Biochemist: The target is a bacterial 7-methyl-GTP pyrophosphatase: MPRLILASTSAYRRELLARLRLPFDVARPEVDETPLPGEWPTYLAERLAVSKARVIAERELGAFVIGSDQVAELGDRALGKPGSRDGAIAQLGAMSGREVRFRTAVCVQRHGDAPRIAMDTTTVRFRPLALAEIERYVDAEQPLDCAGSFKSEGLGITLFEAIDSSDPTALVGLPLIATARLLREAGFVLP

The starting design is a 63-residue minibinder: QQTAEELFDELMRIFDANPDNPKARRLRELFFRYYRWAREEGERTAADFSEFWLRLLRRKLRE

The predicted pose of the binder on its target:
Amino acid sequence: MPRLILASTSAYRRELLARLRLPFDVARPEVDETPLPGEWPTYLAERLAVSKARVIAERELGAFVIGSDQVAELGDRALGKPGSRDGAIAQLGAMSGREVRFRTAVCVQRHGDAPRIAMDTTTVRFRPLALAEIERYVDAEQPLDCAGSFKSEGLGITLFEAIDSSDPTALVGLPLIATARLLREAGFVLP
Amino acid sequence: QQTAEELFDELMRIFDANPDNPKARRLRELFFRYYRWAREEGERTAADFSEFWLRLLRRKLRE
């Protein structure tokens, strides 16, 4: 069986991938994540997923490498991390009563092969949020390092009217339905 | 009943009246970071965002 490497140090992505019951190693991908000028959120997520897989695959010859990246968008623009309490309040105020899309890309690549790529889009619909609610949430969860200023797997679930998803693992960090498909296409036996 | 333009003008009046207040300067920066795509979504979105911001700004200036 070929080696499998997850190009991520995310505990959430590692726990998700472990559900497939394949042995794998973890490696840190060091890539420049700066968006290109005018880059669309879906293109950014795809490019970074490919870049993370490629940088590990180039030094771990013969291994299949999984790279992933997630971009939150409102309208046609990527959301950055809020960086501060006021920034988080601002982001949640902008998303109040609106749909926010999360683009989660996955790439499976072995050096010398064409990359195998998939994209999941999860739509989070926020209920209308009062300022006092937003302040209470930000103070309770302190989501200052999260793009979109929420954690759906935590208290953030209380801010939504709905989550529209074909794969609930995608919003957490890795779209397992697509990942399993790409791995089968690469020759892995799943189940 | 206020339009997005009327709410925007009120925000600008408050920002312009507080040019050296660090809270007002920070909130002005954050407002413009998100206002463009609120405006691009339409009149109702721009008005709702501006009204939310006006409440936030007034609260922060009272503190």

Where do they meet?

Structural biologist: The binder's second and third helices lie against a target helix running from about Arg85 to Ala94. Nearby, the target offers nonpolar Leu131 and Ile134, acidic Glu135, and loops carrying Leu74, Arg77 and Arg98. Every structure and binding outcome here is a computational prediction, not a measurement. Each mutant is compared with the template, meaning the best design so far.

Biochemist: What happens with binder Arg36 to His?

Structural biologist: Arg36, in helix 2, rests against target Arg77, putting two positive charges together. The mutation is computed to be about neutral, so the template stays. His36 makes no lasting target contact, and removing the like charge is apparently not enough to help.

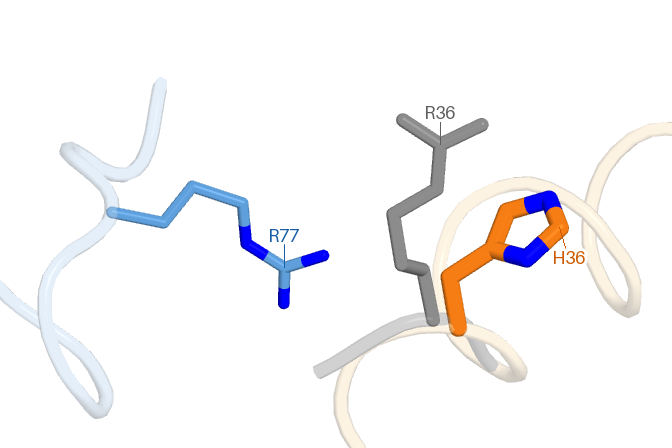
Arg36 to His beside target Arg77, with the old side chain gray, the new one orange and target residues blue. Throughout, dashed lines are the polar contacts of just the one model drawn; the text counts only contacts that most of the models share.

Biochemist: And Phe52 to Thr, in the binder's third helix?

Structural biologist: Phe52 covers target Ile89, Gly93, Leu131 and Ile134. The mutation is predicted to destabilize the complex. The binder can no longer be placed reliably, probably because threonine is too small and polar for this hydrophobic patch.

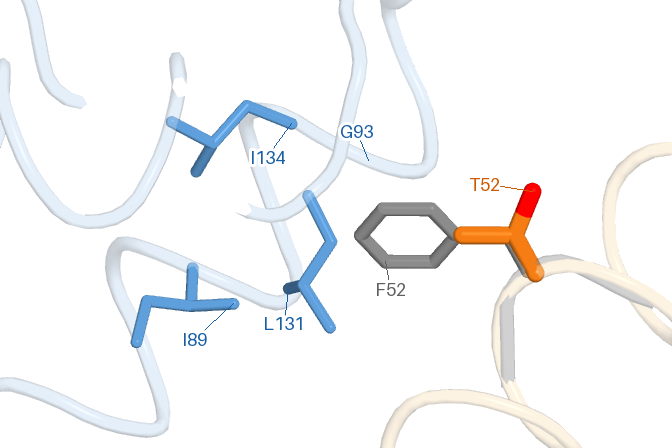
Phe52 to Thr, overlaid on the template's pose, with target Ile89, Gly93, Leu131 and Ile134.

Biochemist: What about binder Lys60 to Arg?

Structural biologist: Lys60, late in helix 3, forms a salt bridge with target Asp86, close to the target's positive Arg85. This mutant is more likely to bind, by the model, and becomes the template. Arg60 remains near Arg85 but pairs with both Asp86 and Glu135 of the target. Its broader charged group may help it span the two acids.

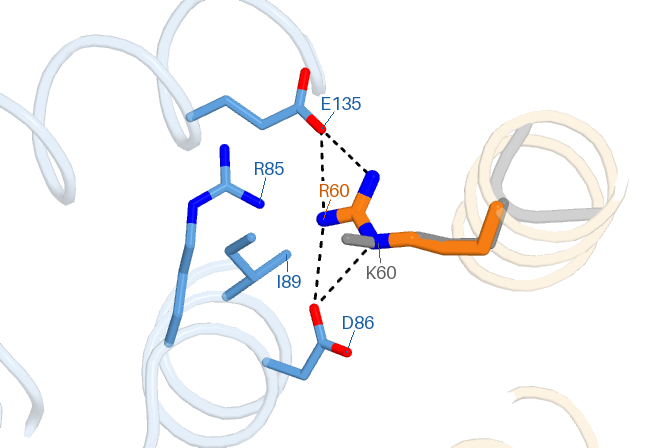
Lys60 to Arg among target Arg85, Asp86, Ile89 and Glu135.

Biochemist: How does binder Asp48 to Trp fare?

Structural biologist: Asp48, in helix 3, makes a salt bridge with target Arg98. Replacing it is computed to be unfavorable. No dependable pose emerges, so the cause could be the lost charge, the added bulk or both.

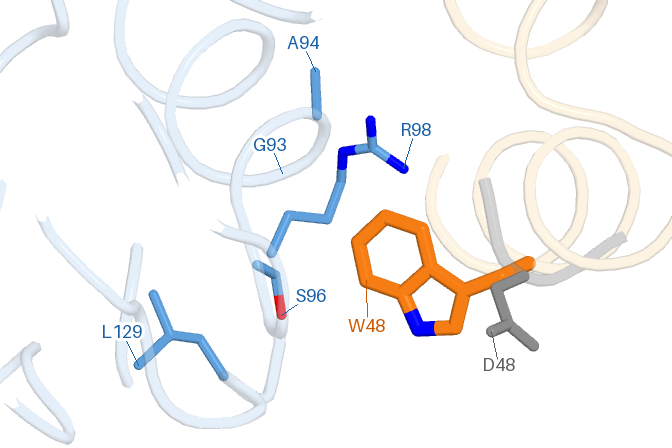
Asp48 to Trp with target Gly93, Ala94, Ser96, Arg98 and Leu129.

Biochemist: Back at binder position 36, what does Arg36 to Glu do?

Structural biologist: The template's arginine still sits near the like charge of target Arg77. This mutation is predicted to stabilize the complex greatly and is carried forward. Glu36 lies against Arg77. Elsewhere, target Glu135 gains packing from binder Arg59 and loses its salt bridge to binder Arg60. Since histidine makes little difference, the benefit probably comes from placing a negative charge near Arg77, although Glu36 shows no salt bridge.

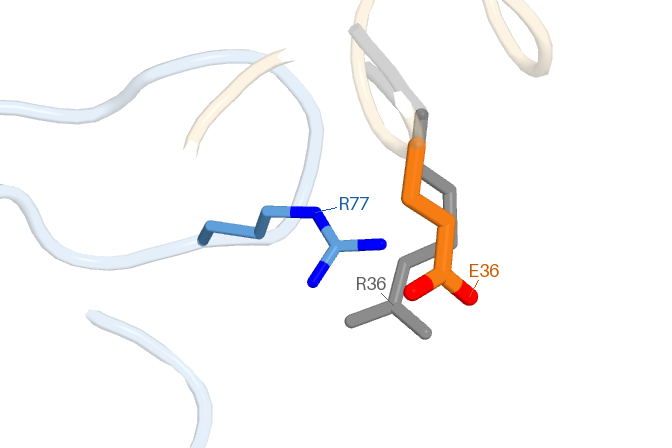
Arg36 to Glu next to target Arg77.

Biochemist: And binder Leu30 to Tyr?

Structural biologist: Leu30, in helix 2, sits against target Asp86 and Gly87. The mutant is far less likely to bind, by the model. Yet Tyr30 keeps those contacts, reaches target Ala90 and hydrogen-bonds to target Ser84, while binder Arg60 regains its bridge to Glu135. The contacts don't explain this result.

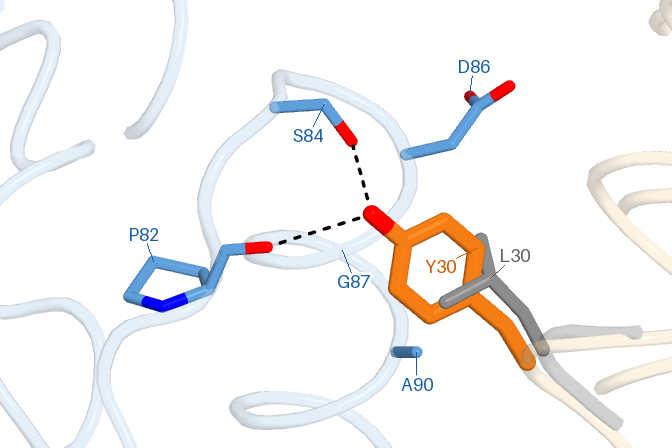
Leu30 to Tyr with target Pro82, Ser84, Asp86, Gly87 and Ala90.

Biochemist: One turn along that binder helix, what about Tyr34 to Val?

Structural biologist: Tyr34 touches target Leu79 and Ala90 and hydrogen-bonds to target Gln91. The change is computed to be strongly unfavorable, leaving the binder's placement uncertain. Valine lacks the ring's reach and the hydroxyl, and either loss could matter.

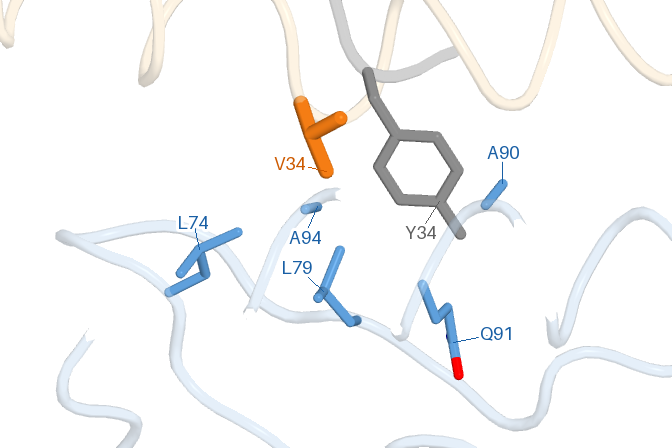
Tyr34 to Val with target Leu74, Leu79, Ala90, Gln91 and Ala94.

Biochemist: What comes of binder Trp37 to Asn?

Structural biologist: Trp37, also in helix 2, spreads across target Leu74, Arg77, Ala94 and Arg98. The mutation is predicted to stabilize the complex and joins the template. Asn37 still touches Leu74, and hydrogen-bonds to its backbone and to Arg98. A small polar group may suit these loops better than a large ring.

Neighbors may contribute too: binder Leu30, Tyr34 and Glu41 gain packing against target Ala90, Ala94 and Arg98, respectively. Meanwhile binder Leu27 leaves target Asp86, Glu36 leaves Arg77, and binder Thr45 loses a hydrogen bond to Arg98.

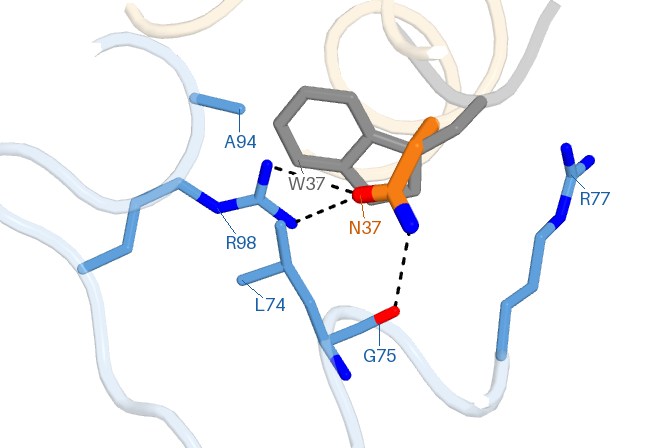
Trp37 to Asn among target Leu74, Gly75, Arg77, Ala94 and Arg98.

Biochemist: And binder Thr45 to Pro?

Structural biologist: Thr45, early in helix 3, leans on target Arg98. Proline is predicted to destabilize the complex severely. It has no persistent target contact, Arg98 loses its hydrogen bond to binder Asn37 and its packing with Glu41, and binder Glu40 loses its salt bridge to target Arg77. Lacking an amide hydrogen, proline may disturb the helix and shift its neighbors.

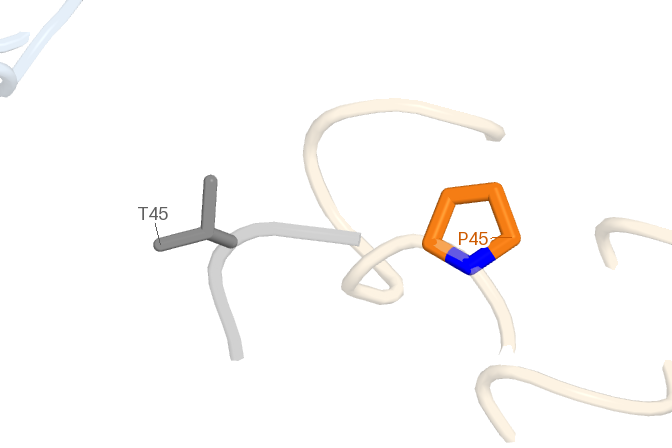
Thr45 to Pro, with the template overlaid on the mutant's pose and no target residue near enough to draw.

Biochemist: What does binder Glu40 to Asp do?

Structural biologist: Glu40 makes that salt bridge to target Arg77 from helix 2. The mutant is about as likely to bind, by the model, and the template keeps glutamate. The shorter Asp40 holds no steady contact, and binder Arg26 loses a hydrogen bond to target Ser84, suggesting that neither interaction is essential here.

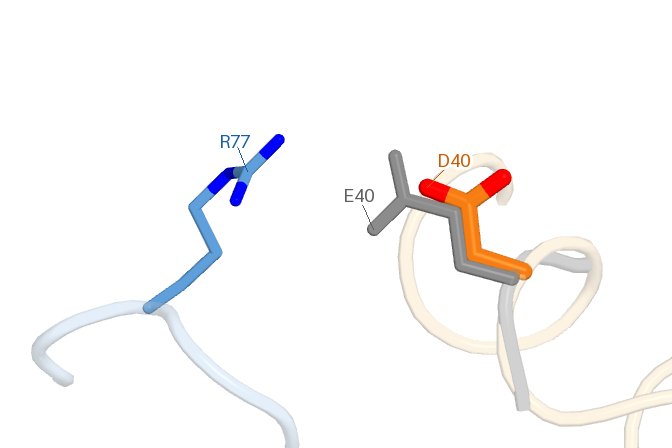
Glu40 to Asp with target Arg77.

Biochemist: How about binder Thr45 to Arg?

Structural biologist: Again the starting point is threonine resting on target Arg98. The mutation is computed to be unfavorable. Arg45 hydrogen-bonds to the backbone of target Ser96 and Gly97, but presses a positive charge against Arg98. Binder Leu27 and Arg59 gain packing, while Arg60 loses a bridge to target Glu135. Repulsion plausibly outweighs the added bonds.

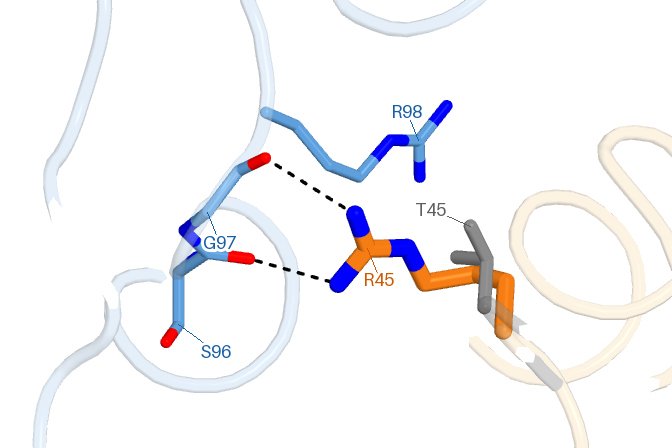
Thr45 to Arg beside target Ser96, Gly97 and Arg98.

Biochemist: And binder Trp53 to Met?

Structural biologist: Trp53, in helix 3, contacts target Ala90. Methionine is computed to be favorable, making this mutant the template. Met53 keeps that contact, and binder Leu27 returns to target Asp86. A slimmer, flexible side chain may let the helices settle more comfortably, though the contacts offer little explanation.

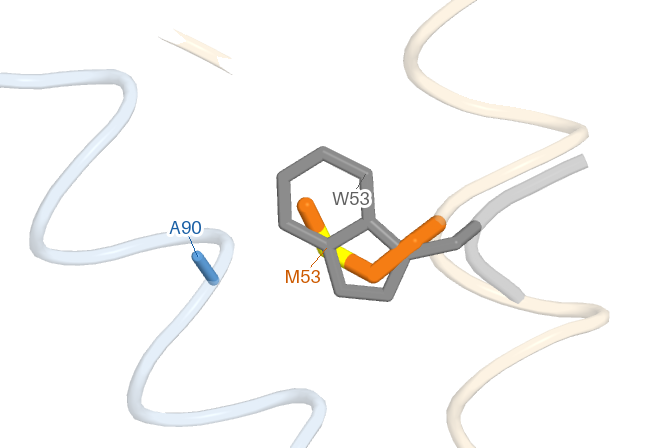
Trp53 to Met next to target Ala90.

Biochemist: What happens with binder Leu56 to Asp?

Structural biologist: Leu56, in helix 3, nestles against target Ile89 and Leu131. This mutant is less likely to bind, by the model. The binder adopts a different pose, with Asp56 hydrogen-bonded to the backbone of Leu131. The nonpolar patch probably accommodates a charge poorly.

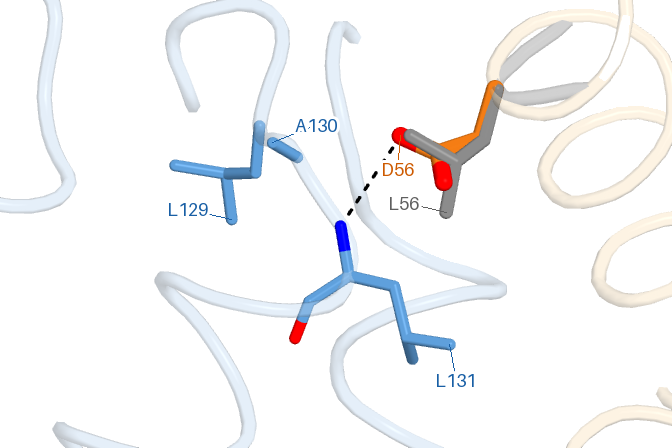
Leu56 to Asp near target Leu129, Ala130 and Leu131, with the template overlaid on the mutant's pose.

Biochemist: And binder Phe52 to Leu?

Structural biologist: The ring still covers target Ile89, Gly93, Leu131 and Ile134. Predicted stability is essentially unchanged, and phenylalanine stays. Leu52 touches only Gly93 and Leu131. Taken with the threonine mutant, this suggests that the position needs hydrophobic bulk but not necessarily a ring.

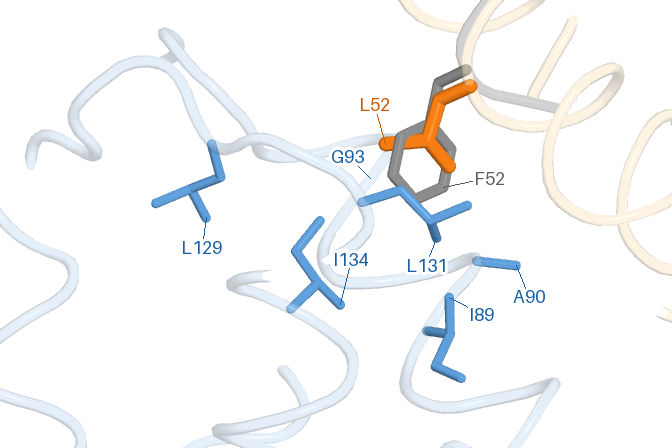
Phe52 to Leu with target Ile89, Ala90, Gly93, Leu129, Leu131 and Ile134.

Biochemist: What about binder Tyr34 to Gly?

Structural biologist: In this template, Tyr34 lies over target Ala90, Gln91 and Ala94, hydrogen-bonding to Gln91. The mutation is predicted to destabilize the complex. Gly34 maintains no target contact. As with valine, losing tyrosine's packing and hydrogen bond is the likely cause.

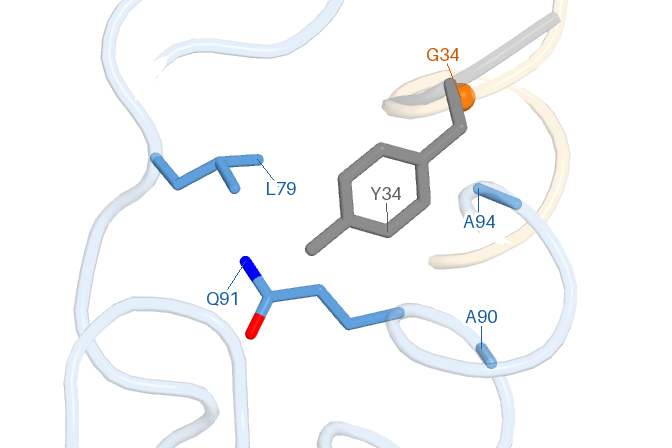
Tyr34 to Gly with target Leu79, Ala90, Gln91 and Ala94.

Biochemist: Which design ranks highest overall?

Structural biologist: The one combining Arg36 to Glu, Trp37 to Asn, Trp53 to Met and Lys60 to Arg. By the model, it is far more likely to bind than the starting design, and its interface is predicted with confidence.

Its sequence is: QQTAEELFDELMRIFDANPDNPKARRLRELFFRYYENAREEGERTAADFSEFMLRLLRRRLRE

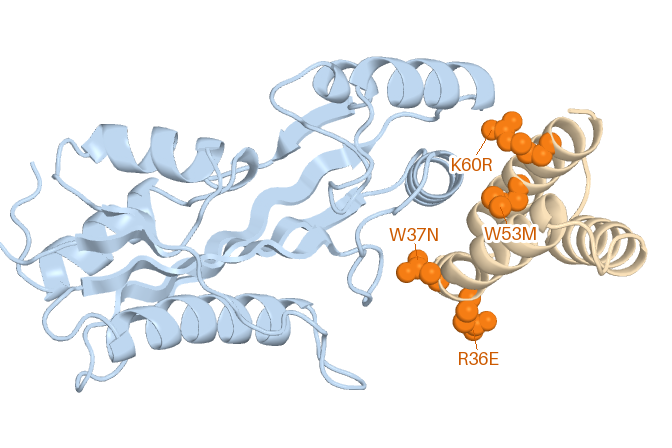
The final complex, with the target pale blue, the binder pale orange and side chains that differ from the start as orange spheres.

Biochemist: So what does this target want from a binder?

Structural biologist: The predictions favor a largely nonpolar center. Binder Tyr34 lies on the target helix and hydrogen-bonds to Gln91, accompanied by Leu30, Phe49 and Met53, which is preferred over tryptophan. Phenylalanine or leucine at binder position 52, together with Leu56, covers the patch around target Leu131.

At the edges, they favor complementary polar groups. Target Arg77 and Arg98 are best met by binder Glu36, Asp48 and a small hydrogen-bonding Asn37, while position 40 accepts either acid. Target Asp86 and Glu135 suit arginine at binder position 60.

They disfavor shrinking binder Tyr34, putting small polar or charged residues at 52 or 56, tyrosine at 30, tryptophan at 48, and proline or arginine at 45. Extra contacts alone do not ensure better predicted binding.